Target, a bacterial polymerase nucleotidyl transferase domain-containing protein: MERGTLGSRGERYNQHGDAMSNPAEVLAVLAGHLPELHTHAVSGLWVFGSAARGELRPDSDVDVLVEFDRPVSLFEFSRLRRRLEHLLGRRVDLVTRDALKPQMRERILNEAVRAA
Starting binder, an antibody Fv (H: is the heavy chain, L: the light chain, each numbered sequentially from 1): VH: EVQLVESGGGLVQPGGSLRLSCAASGFTFSDSEMNWVRQAPGKGLEWVSYITDSSGMTYYADSVKGRFTISRDNAKNSLYLQMNSLRAEDTAVYYCARDEVYYDDYLTYEYLAYWGQGTLVTVSS VL: DIVMTQSPLSLPVTPGEPASISCRSSQSLLVNYGNSLLDWYLQKPGQSPQLLIYLVSNRYSGVPDRFSGSGSGTDFTLKISRVEAEDVGVYYCMQNLKSITFGQGTRLEIK

The predicted pose of the binder on its target:
């Protein structure tokens, strides 16, 4: 069993090297944890931005769009974001549809790739 | 060594304002999620407010929402609590507290591992 | 919010004897894989709170093995197998499921 602690989010996932530079690997990891994601009230999960376009740089965030099947608190949202960062070994920019700026919403939704 | 030092407490009249600070050292402040927790004299612990690391998302207990504002200055390694429209029931020792993130194969979880020594706010006429 | 109710609120104990503190939540704290999001804190006289036990039963670094936690869902217990003078203080349970709420506290004192 792998376990540990982080005082900040940086050290563990910054030390995995290039593991999550591959968009297909990002999607595969997320898809492989579908039952767990459902325990966070997730009803849909998509990757967009540089990861969806195959342009993910080693130091960039993974942009993730989430949909929930019920309202979630900020604590629940933050816990999901931290879990996604742990699973991907990268910083995650987690957003909902309502948080997308209107002028960018159509473009983001058209490029988004469903992971779960 | 993680250190959290609160300051800015004091005596203030009802309806007044006060700004608390928490100076942080010994960790990467900008990557940490931070909390304010208070304790009225002779009473238990009450969570007050929470701020995320980089996005600056904030959340408040219902008892302080609309009157208190949590903020951070990552360049100064500092956490703040702006308290407006103070009431007698806001009298308490105020602690800043930092999350530690636990993880294993099953979950990622946070708990309040590090606490400052607190600063006393007294709201009295 | 989830209400956390502790019992007893005052616990006088003879040194060397066991102590037991109950904590009940108004909603289940259960999440995946049998975990419940329940922690215990100790506030010694004149000190800031300190983490004692996280996720029901895991002792935080430096916490003696005479402290143990148990429970699941809505009912949780902190036990001290043999109370020592340094254990005096107020014990709080805390849930971290959808928000943060603490129990009222249990004051442990030497009688």
């Amino acid at each position: 069993m792998e376990r540990g602690t982080l005082g900040s989010r940086g050290e563990r996932y910054n030390q995995h090297g290039d593991a999550m530079s591959n968009p297909a690997e990002v999607l595969a990891v997320l898809a492989g944890h579908l039952p767990e994601l459902h325990t966070h009230a997730v009803s849909g999960l998509w990757v967009f931005g540089s990861a969806a376009r195959g342009e993910l740089r080693p130091d960039s965030d993974v942009d993730v769009l989430v949909e929930f099947d019920r309202p979630v608190s900020l604590f629940e949202f933050s816990r999901l974001r931290r879990r996604l960062e742990h699973l991907l070994g990268r910083r995650v920019d987690l957003v909902t549809r309502d948080a997308l700026k209107p002028q960018m919403r159509e473009r983001i939704l058209n490029e988004a790739v469903r992971a779960a | 060594e993680v250190q959290l030092v609160e300051s800015g407490g004091g005596l203030v009249q009802p309806g007044g304002s006060l700004r608390l600070s928490c100076a942080a050292s010994g960790f990467t402040f900008s990557d940490s999620e931070m909390n304010w927790v208070r304790q009225a004299p002779g009473k238990g612990l009450e969570w007050v407010s929470y701020i995320t690391d980089s996005s600056g998302m904030t959340y408040y207990a219902d008892s302080v929402k609309g009157r208190f504002t949590i903020s951070r200055d990552n360049a100064k390694n500092s956490l703040y609590l702006q308290m407006n429209s103070l009431r007698a029931e806001d009298t308490a020792v105020y602690y800043c507290a930092r999350d530690e993130v636990y993880y294993d194969d099953y979950l990622t979880y946070e708990y309040l591992a590090y606490w400052g020594q607190g600063t006393l706010v007294t709201v009295s006429s | 919010d989830i209400v956390m109710t502790q019992s007893p609120l005052s616990l006088p104990v003879t040194p060397g004897e066991p102590a037991s503190i109950s904590c009940r939540s108004s909603q289940s704290l259960l999440v995946n894989y049998g975990n419940s999001l329940l922690d215990w804190y100790l506030q010694k006289p004149g000190q800031s709170p300190q983490l004692l036990i996280y996720l029901v039963s895991n002792r935080y670094s430096g916490v003696p093995d005479r402290f143990s936690g148990s429970g699941s869902g809505t009912d949780f217990t902190l036990k001290i197998s043999r109370v020592e003078a340094e254990d005096v203080g107020v014990y709080y349970c805390m849930q971290n499921l959808k928000s943060i709420t603490f129990g009222q506290g249990t004051r442990l004192e030497i009688k």

Nothing below was measured: the structures are computed, and each effect comes from comparing the interface scores that a structure prediction model gives to two designs.

Trial 1. Imagine a version of this binder that differs from the starting design, our first incumbent, only by H:D104L and L:K98S. How would its affinity for the target compare? H:D104, in the CDR-H3 loop, sits against target R3, and its backbone hydrogen-bonds to target R83. L:K98, in CDR-L3, lies against target E76, hydrogen-bonds through its backbone to target S73, and has target R70, a like charge, nearby.

Prediction: Lower affinity than the incumbent, which stays in place. H:L104 keeps the backbone bond to R83 but loses R3, while L:S98 only grazes S73 and F75. H:W47 and H:Y59 also lose their hold on F75. A likely reason is that leucine has no negative charge to offer R3, though the two mutations can't be separated here.

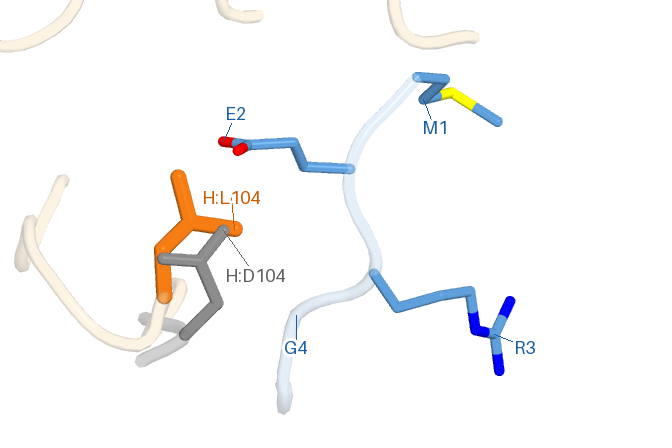
H:D104L beside target residues M1, E2, R3 and G4, with the old side chain in gray, the new one in orange and the target in blue. Each close-up shows one of several predicted models, with close polar atoms joined by dashes; some don't hold up in repeat predictions, and the text doesn't count them.

Trial 2. If you can, please tell me: with H:D105G and L:N32L together, does the binder become less sticky toward the target? H:D105, also in CDR-H3, touches target M1, pairs backbone to backbone with target E2, and uses its side chain to hydrogen-bond to E2's backbone, despite the like charge of E2 itself. Its backbone also bonds to target R83. L:N32, in CDR-L1, rests on target T39.

Prediction: Yes, far less sticky. The incumbent stays. The model no longer places this pair with any confidence, so there are no new contacts to read. Glycine has no side chain to bond with and makes a loop more flexible, which may be part of the cause; the share due to L:N32L is unknown.

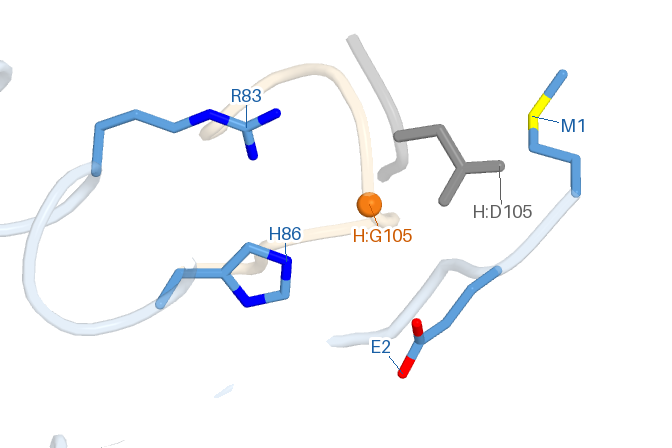
H:D105G laid onto the earlier design's pose, near target residues M1, E2, R83 and H86.

Trial 3. Is the pair H:Y50F and H:Y103R an upgrade? H:Y50, in CDR-H2, stacks against target F75 and hydrogen-bonds to target S78. H:Y103, in CDR-H3, is a hub: it touches target R3, G4, T5, L6, R12 and H86, and pairs backbone to backbone with G4.

Prediction: No, a downgrade. The incumbent stays. H:F50 still covers F75 but gives up the bond to S78. H:R103 is left with H86 alone, and nearby H:D53 and H:R98 lose contacts to target R9 and G7. An arginine is probably a poor guest beside R3 and R12, which carry the same charge, but the trial doesn't isolate it.

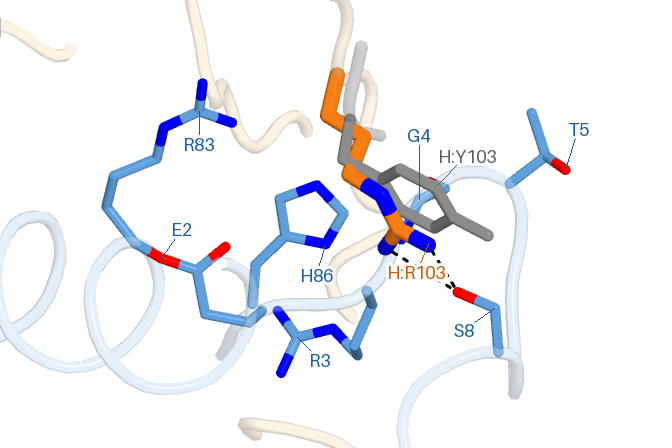
H:Y103R among target residues E2, R3, G4, T5, S8, R83 and H86.

Trial 4. True or false: a variant with H:D53T and H:E110D would outperform the incumbent in binding the target. H:D53, in CDR-H2, forms salt bridges with target R9 and R81. H:E110, late in CDR-H3, forms one with target R79.

Prediction: False, the two would roughly tie, and the incumbent stays. H:T53 has only a faint touch on R82, and H:Y103 lets go of R3 and T5. Meanwhile H:D110 makes a salt bridge with R82 in place of R79. Keeping an acid at 110 among the arginines may help to offset what is lost at 53.

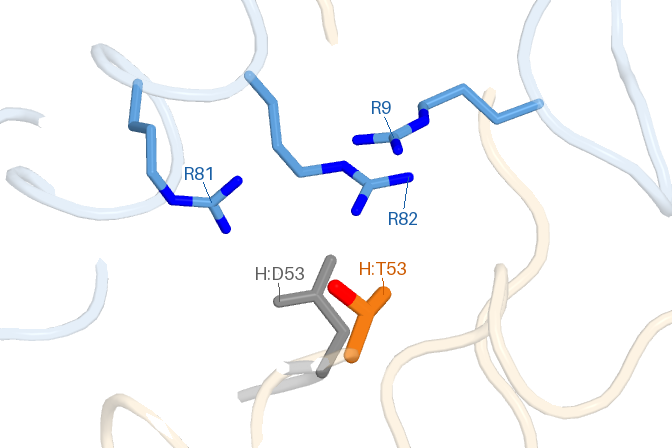
H:D53T facing target residues R9, R81 and R82.

Trial 5. I need a binder at least as good as the incumbent. Does the variant with H:T52R and H:Y109R clear that bar? H:T52, in CDR-H2, has no lasting contact with the target, and H:Y109, in CDR-H3, just brushes target R79.

Prediction: No, it falls short, so the incumbent stays. H:R52 gains plenty: a salt bridge with E85, a side-chain bond to the backbone of V92 and contact with R81. It also sits near the like charges of R81 and R91. H:R109 finds nothing steady. Elsewhere H:R98 loses G7, and H:V101 loses its backbone pairing with L6. The new contacts apparently don't repay those losses, and like-charge crowding may add to the cost.

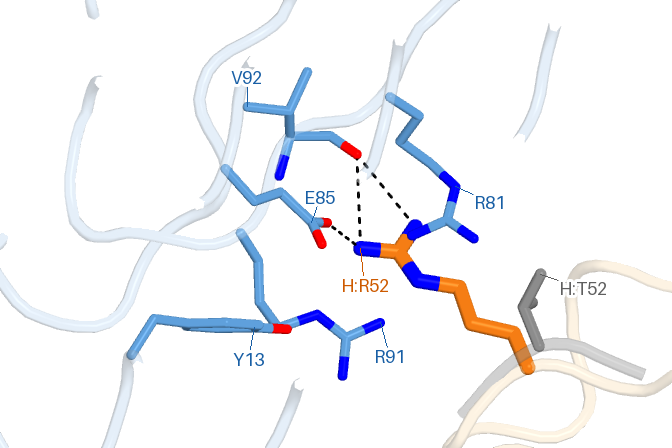
H:T52R near target residues Y13, R81, E85, R91 and V92, with the old binder laid onto the new pose.

Trial 6. Evaluate how H:T52W together with H:D104W affects this binder compared with the incumbent. As before, H:T52 has no lasting partner, while H:D104 sits against target R3 and bonds through its backbone to target R83.

Prediction: It probably underperforms the incumbent, which stays. On paper the contacts look rich: H:W52 covers L74, F77, S78 and R81, and H:W104 lies against M1, E2 and G4 while keeping the backbone bond to R83. H:Y102 also picks up G4 and L6. But H:R98 loses G7, and H:V101 loses its pairing with L6. Two large side chains may push the loops out of a better arrangement; more contact isn't automatically better binding.

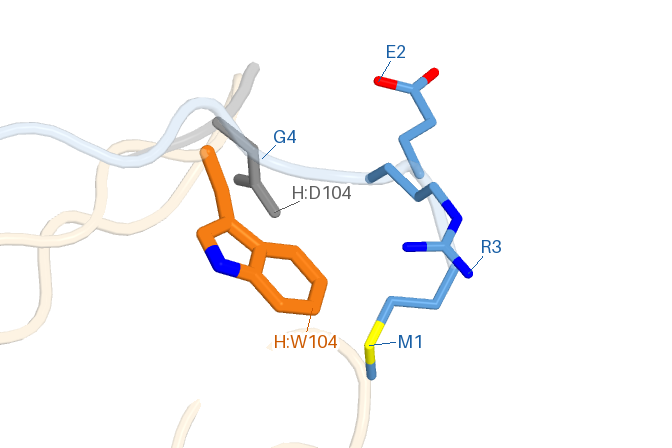
H:D104W against target residues M1, E2, R3 and G4.

Trial 7. Imagine a version of this binder that differs from the incumbent only by H:V101S and L:N96D. How would its affinity for the target compare? H:V101, in CDR-H3, pairs backbone to backbone with target L6. L:N96, in CDR-L3, bonds to target R79 through both its backbone and its side chain.

Prediction: Higher affinity than the incumbent. This design becomes the new incumbent, carrying both mutations. H:S101 keeps the pairing with L6, and L:D96 keeps only the backbone bond to R79. H:Y50 loses its bond to S78, and H:E110 its salt bridge with R79. The contacts, if anything thinner, don't explain the gain.

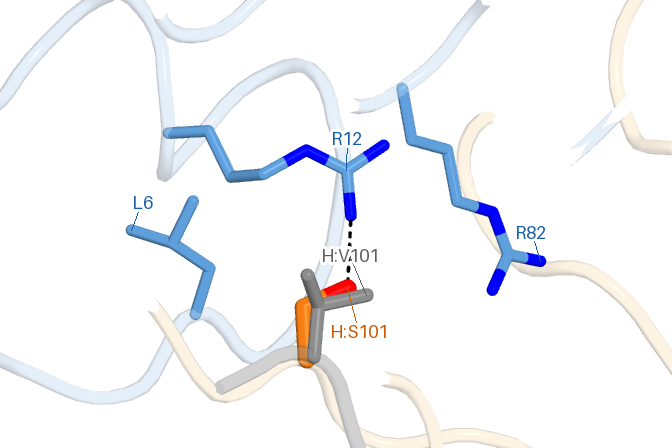
H:V101S near target residues L6, R12 and R82.

Trial 8. If you can, please tell me: with H:S32T and H:M57W, does the binder become less sticky toward the target? H:S32, in CDR-H1, hardly meets target G7. H:M57, in CDR-H2, lies on target L74 and F77.

Prediction: No, about equally sticky, and the incumbent stays. H:T32 now reaches S8, while H:W57 keeps F77 but drops L74. H:Y102 gains a bond to R3, and H:D105 touches E2. Both methionine and tryptophan can cover a greasy surface, which may be why the swap changes little.

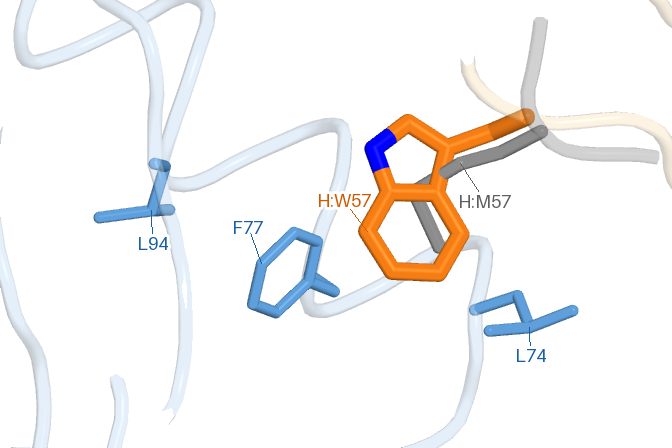
H:M57W over target residues L74, F77 and L94.

Trial 9. Is the pair H:D31E and H:T108P an upgrade? H:D31, in CDR-H1, touches target S8 and forms a salt bridge with target R91. H:T108, in CDR-H3, rests on target R82 and R83 and hydrogen-bonds to R83 with its side chain.

Prediction: No, a severe downgrade. The incumbent stays. The model can't settle on a trustworthy placement, so no new contacts can be described. Proline can't make threonine's side-chain bond to R83, and it stiffens the backbone; that is a plausible cause, but H:D31E changed at the same time.

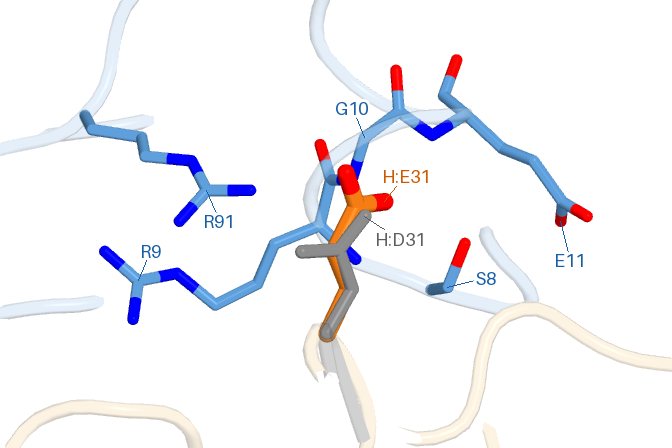
H:D31E laid onto the earlier design's pose, near target residues S8, R9, G10, E11 and R91.

Trial 10. True or false: a variant with H:D99I and L:S99I would outperform the incumbent in binding the target. Both residues are marginal at the interface: H:D99, in CDR-H3, only just meets target R82, and L:S99, in CDR-L3, only just meets target F75.

Prediction: False, it would underperform by a wide margin. The incumbent stays. Again the predicted placement is too uncertain to read. Swapping an acid near R82 for a greasy side chain removes a favorable charge, which may contribute, but such slight contacts don't account for so large a drop.

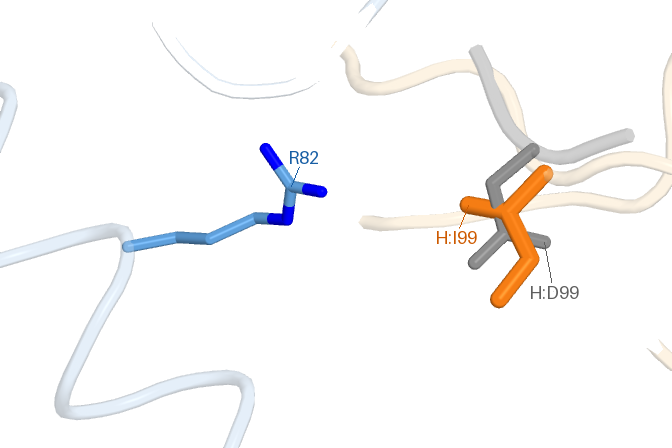
H:D99I near target residue R82.

Trial 11. I need a binder at least as good as the incumbent. Does the variant with H:L107I and H:E110N clear that bar? H:L107, in CDR-H3, bonds through its backbone to target R83. H:E110 now leans on target R82 and forms a salt bridge with it.

Prediction: Yes, and it surpasses it. The new incumbent adds both mutations to the earlier two. H:I107 keeps the backbone bond, as a change of side chain allows, and H:N110 still touches R82 but without the salt bridge. Nothing in these contacts explains the improvement; they suggest only that a charge at 110 isn't essential.

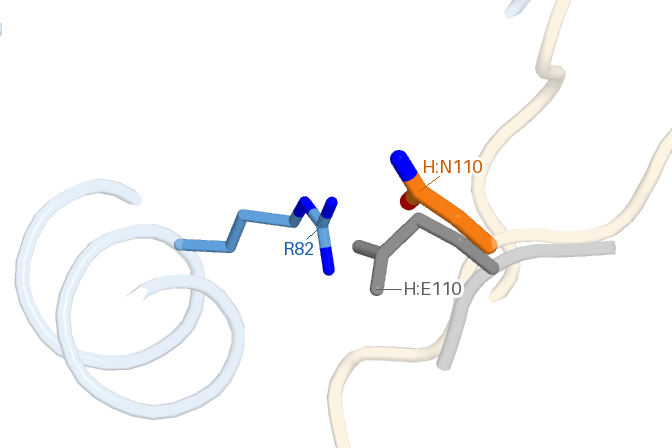
H:E110N beside target residue R82.

Trial 12. Evaluate how H:S54R together with H:S55R affects this binder compared with the incumbent. Both residues are in CDR-H2. H:S54 hydrogen-bonds to target R91; H:S55 has no steady contact.

Prediction: It probably matches the incumbent, which stays. H:R54 lies along R91, a like charge, while H:R55 forms a salt bridge with D93. H:Y103 also gains R12. The attraction to D93 may be cancelled by the repulsion from R91.

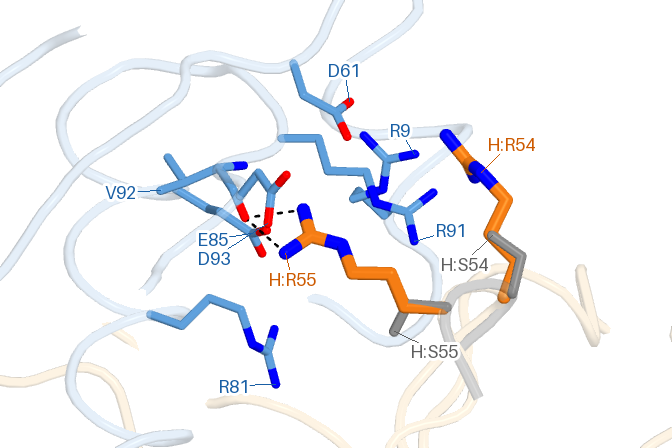
H:S54R and H:S55R near target residues R9, D61, R81, E85, R91, V92 and D93.

Trial 13. Imagine a version of this binder that differs from the incumbent only by H:Y50F and H:S54R, with H:S55 left alone. How would its affinity for the target compare? H:Y50 now hydrogen-bonds to target R82, and H:S54 to target R91.

Prediction: Higher affinity than the incumbent. This design takes over, adding both mutations. H:F50 settles against L74 and F75. H:R54 forms a salt bridge with E85 and touches R91, though R81 and R91 are like charges close by. H:E33 gains a bond to S78, H:T52 meets L74, and H:D53 adds a salt bridge with R81; H:Y59 loses its bond to S78. A fully nonpolar ring facing L74 and F75, plus a charge partner in E85, probably helps, but the shares are unknown.

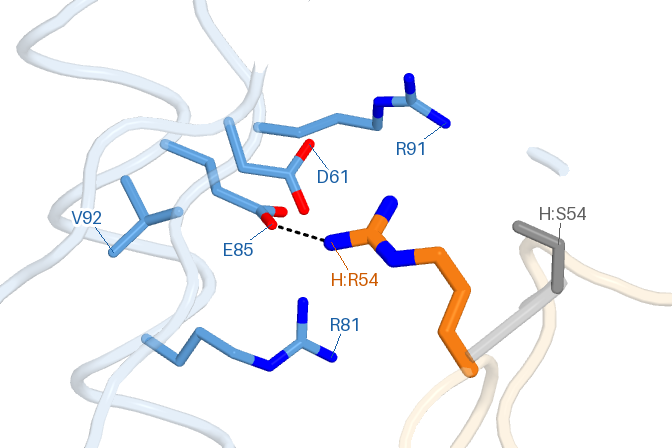
H:S54R near target residues D61, R81, E85, R91 and V92.

Trial 14. If you can, please tell me: with L:L30V and L:D96N, does the binder become less sticky toward the target? L:L30, in CDR-L1, has no steady contact. L:D96 bonds through its backbone to target R79, and this mutation restores the starting residue.

Prediction: No, about equally sticky, and the incumbent stays. L:V30 still meets nothing steadily, and L:N96 keeps the same backbone bond. With the side chain at 96 not engaged in either version, little change is unsurprising.

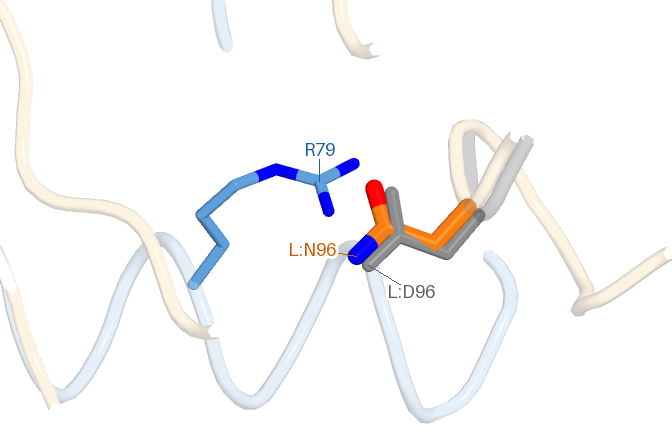
L:D96N beside target residue R79.

Trial 15. Is the pair H:D53W and H:T108H an upgrade? H:D53 forms salt bridges with target R81 and R82. H:T108 rests on target R82 and R83 and hydrogen-bonds to R83.

Prediction: No, a severe downgrade. The incumbent stays. H:W53 lies on R91 instead, and H:H108 keeps R82 but loses R83. H:T52, H:R54 and H:Y59 lose contacts to L74, R91 and S73. Since H:D53T, in company, cost little earlier, the bulk of tryptophan may matter more here than the missing charge.

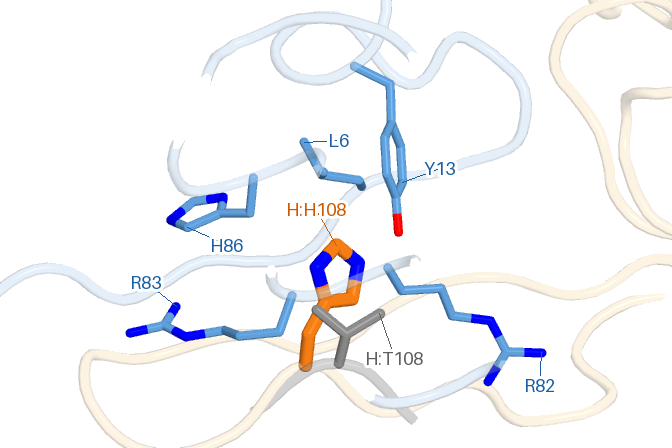
H:T108H near target residues L6, Y13, R82, R83 and H86.

The best design overall is the one from trial 13, with H:Y50F, H:S54R, H:V101S, H:L107I, H:E110N and L:N96D. It is predicted to bind far better than the starting design: VH: EVQLVESGGGLVQPGGSLRLSCAASGFTFSDSEMNWVRQAPGKGLEWVSFITDRSGMTYYADSVKGRFTISRDNAKNSLYLQMNSLRAEDTAVYYCARDESYYDDYITYNYLAYWGQGTLVTVSS VL: DIVMTQSPLSLPVTPGEPASISCRSSQSLLVNYGNSLLDWYLQKPGQSPQLLIYLVSNRYSGVPDRFSGSGSGTDFTLKISRVEAEDVGVYYCMQDLKSITFGQGTRLEIK

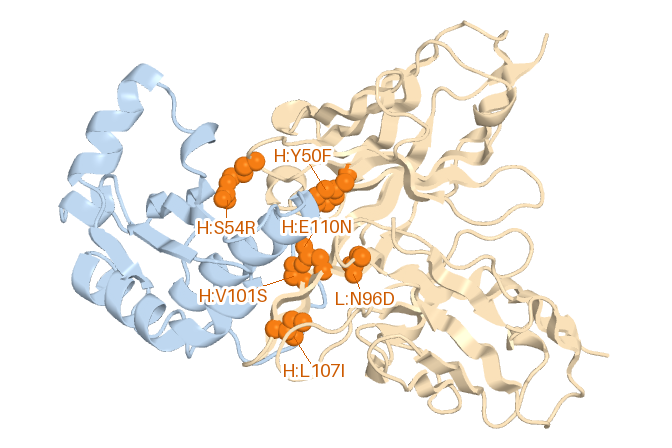
The whole final complex, with the target in pale blue, the binder in pale orange and the side chains that differ from the start as orange spheres.

What does this target want from a binder? Its site is a band of arginines beside a greasy patch, and the predictions favor serving both. Facing R81 and R82, acids at H:E33 and H:D53 supply salt bridges. H:E33 was never varied; at 53, threonine was tolerated in one pair, while tryptophan was part of a steep loss.

For L74, F75 and F77, the predictions favor nonpolar or aromatic side chains: phenylalanine at H:50, methionine or tryptophan at H:57, with H:W47, H:Y59 and L:I100 in support. Arginine at H:54 can reach E85, and did so in a winning pair.

In CDR-H3, the backbones of 104, 105 and 107 hold R83, so the loop's shape matters as much as its side chains. Keep H:T108, since proline and histidine each appeared in a far worse pair, and treat H:D105 and H:D99 with the same caution. Keep the aromatic H:Y103 rather than an arginine. Position H:110 is forgiving: glutamate, aspartate and asparagine all served. On the light chain, the backbones of 96 and 97 hold R79, and 96 accepts either aspartate or asparagine.

Avoid large side chains at H:52, where arginine and tryptophan both came with losses, and leucine or tryptophan at H:104. Every trial changed two residues at once, so these are leanings about positions, not verdicts on single mutations.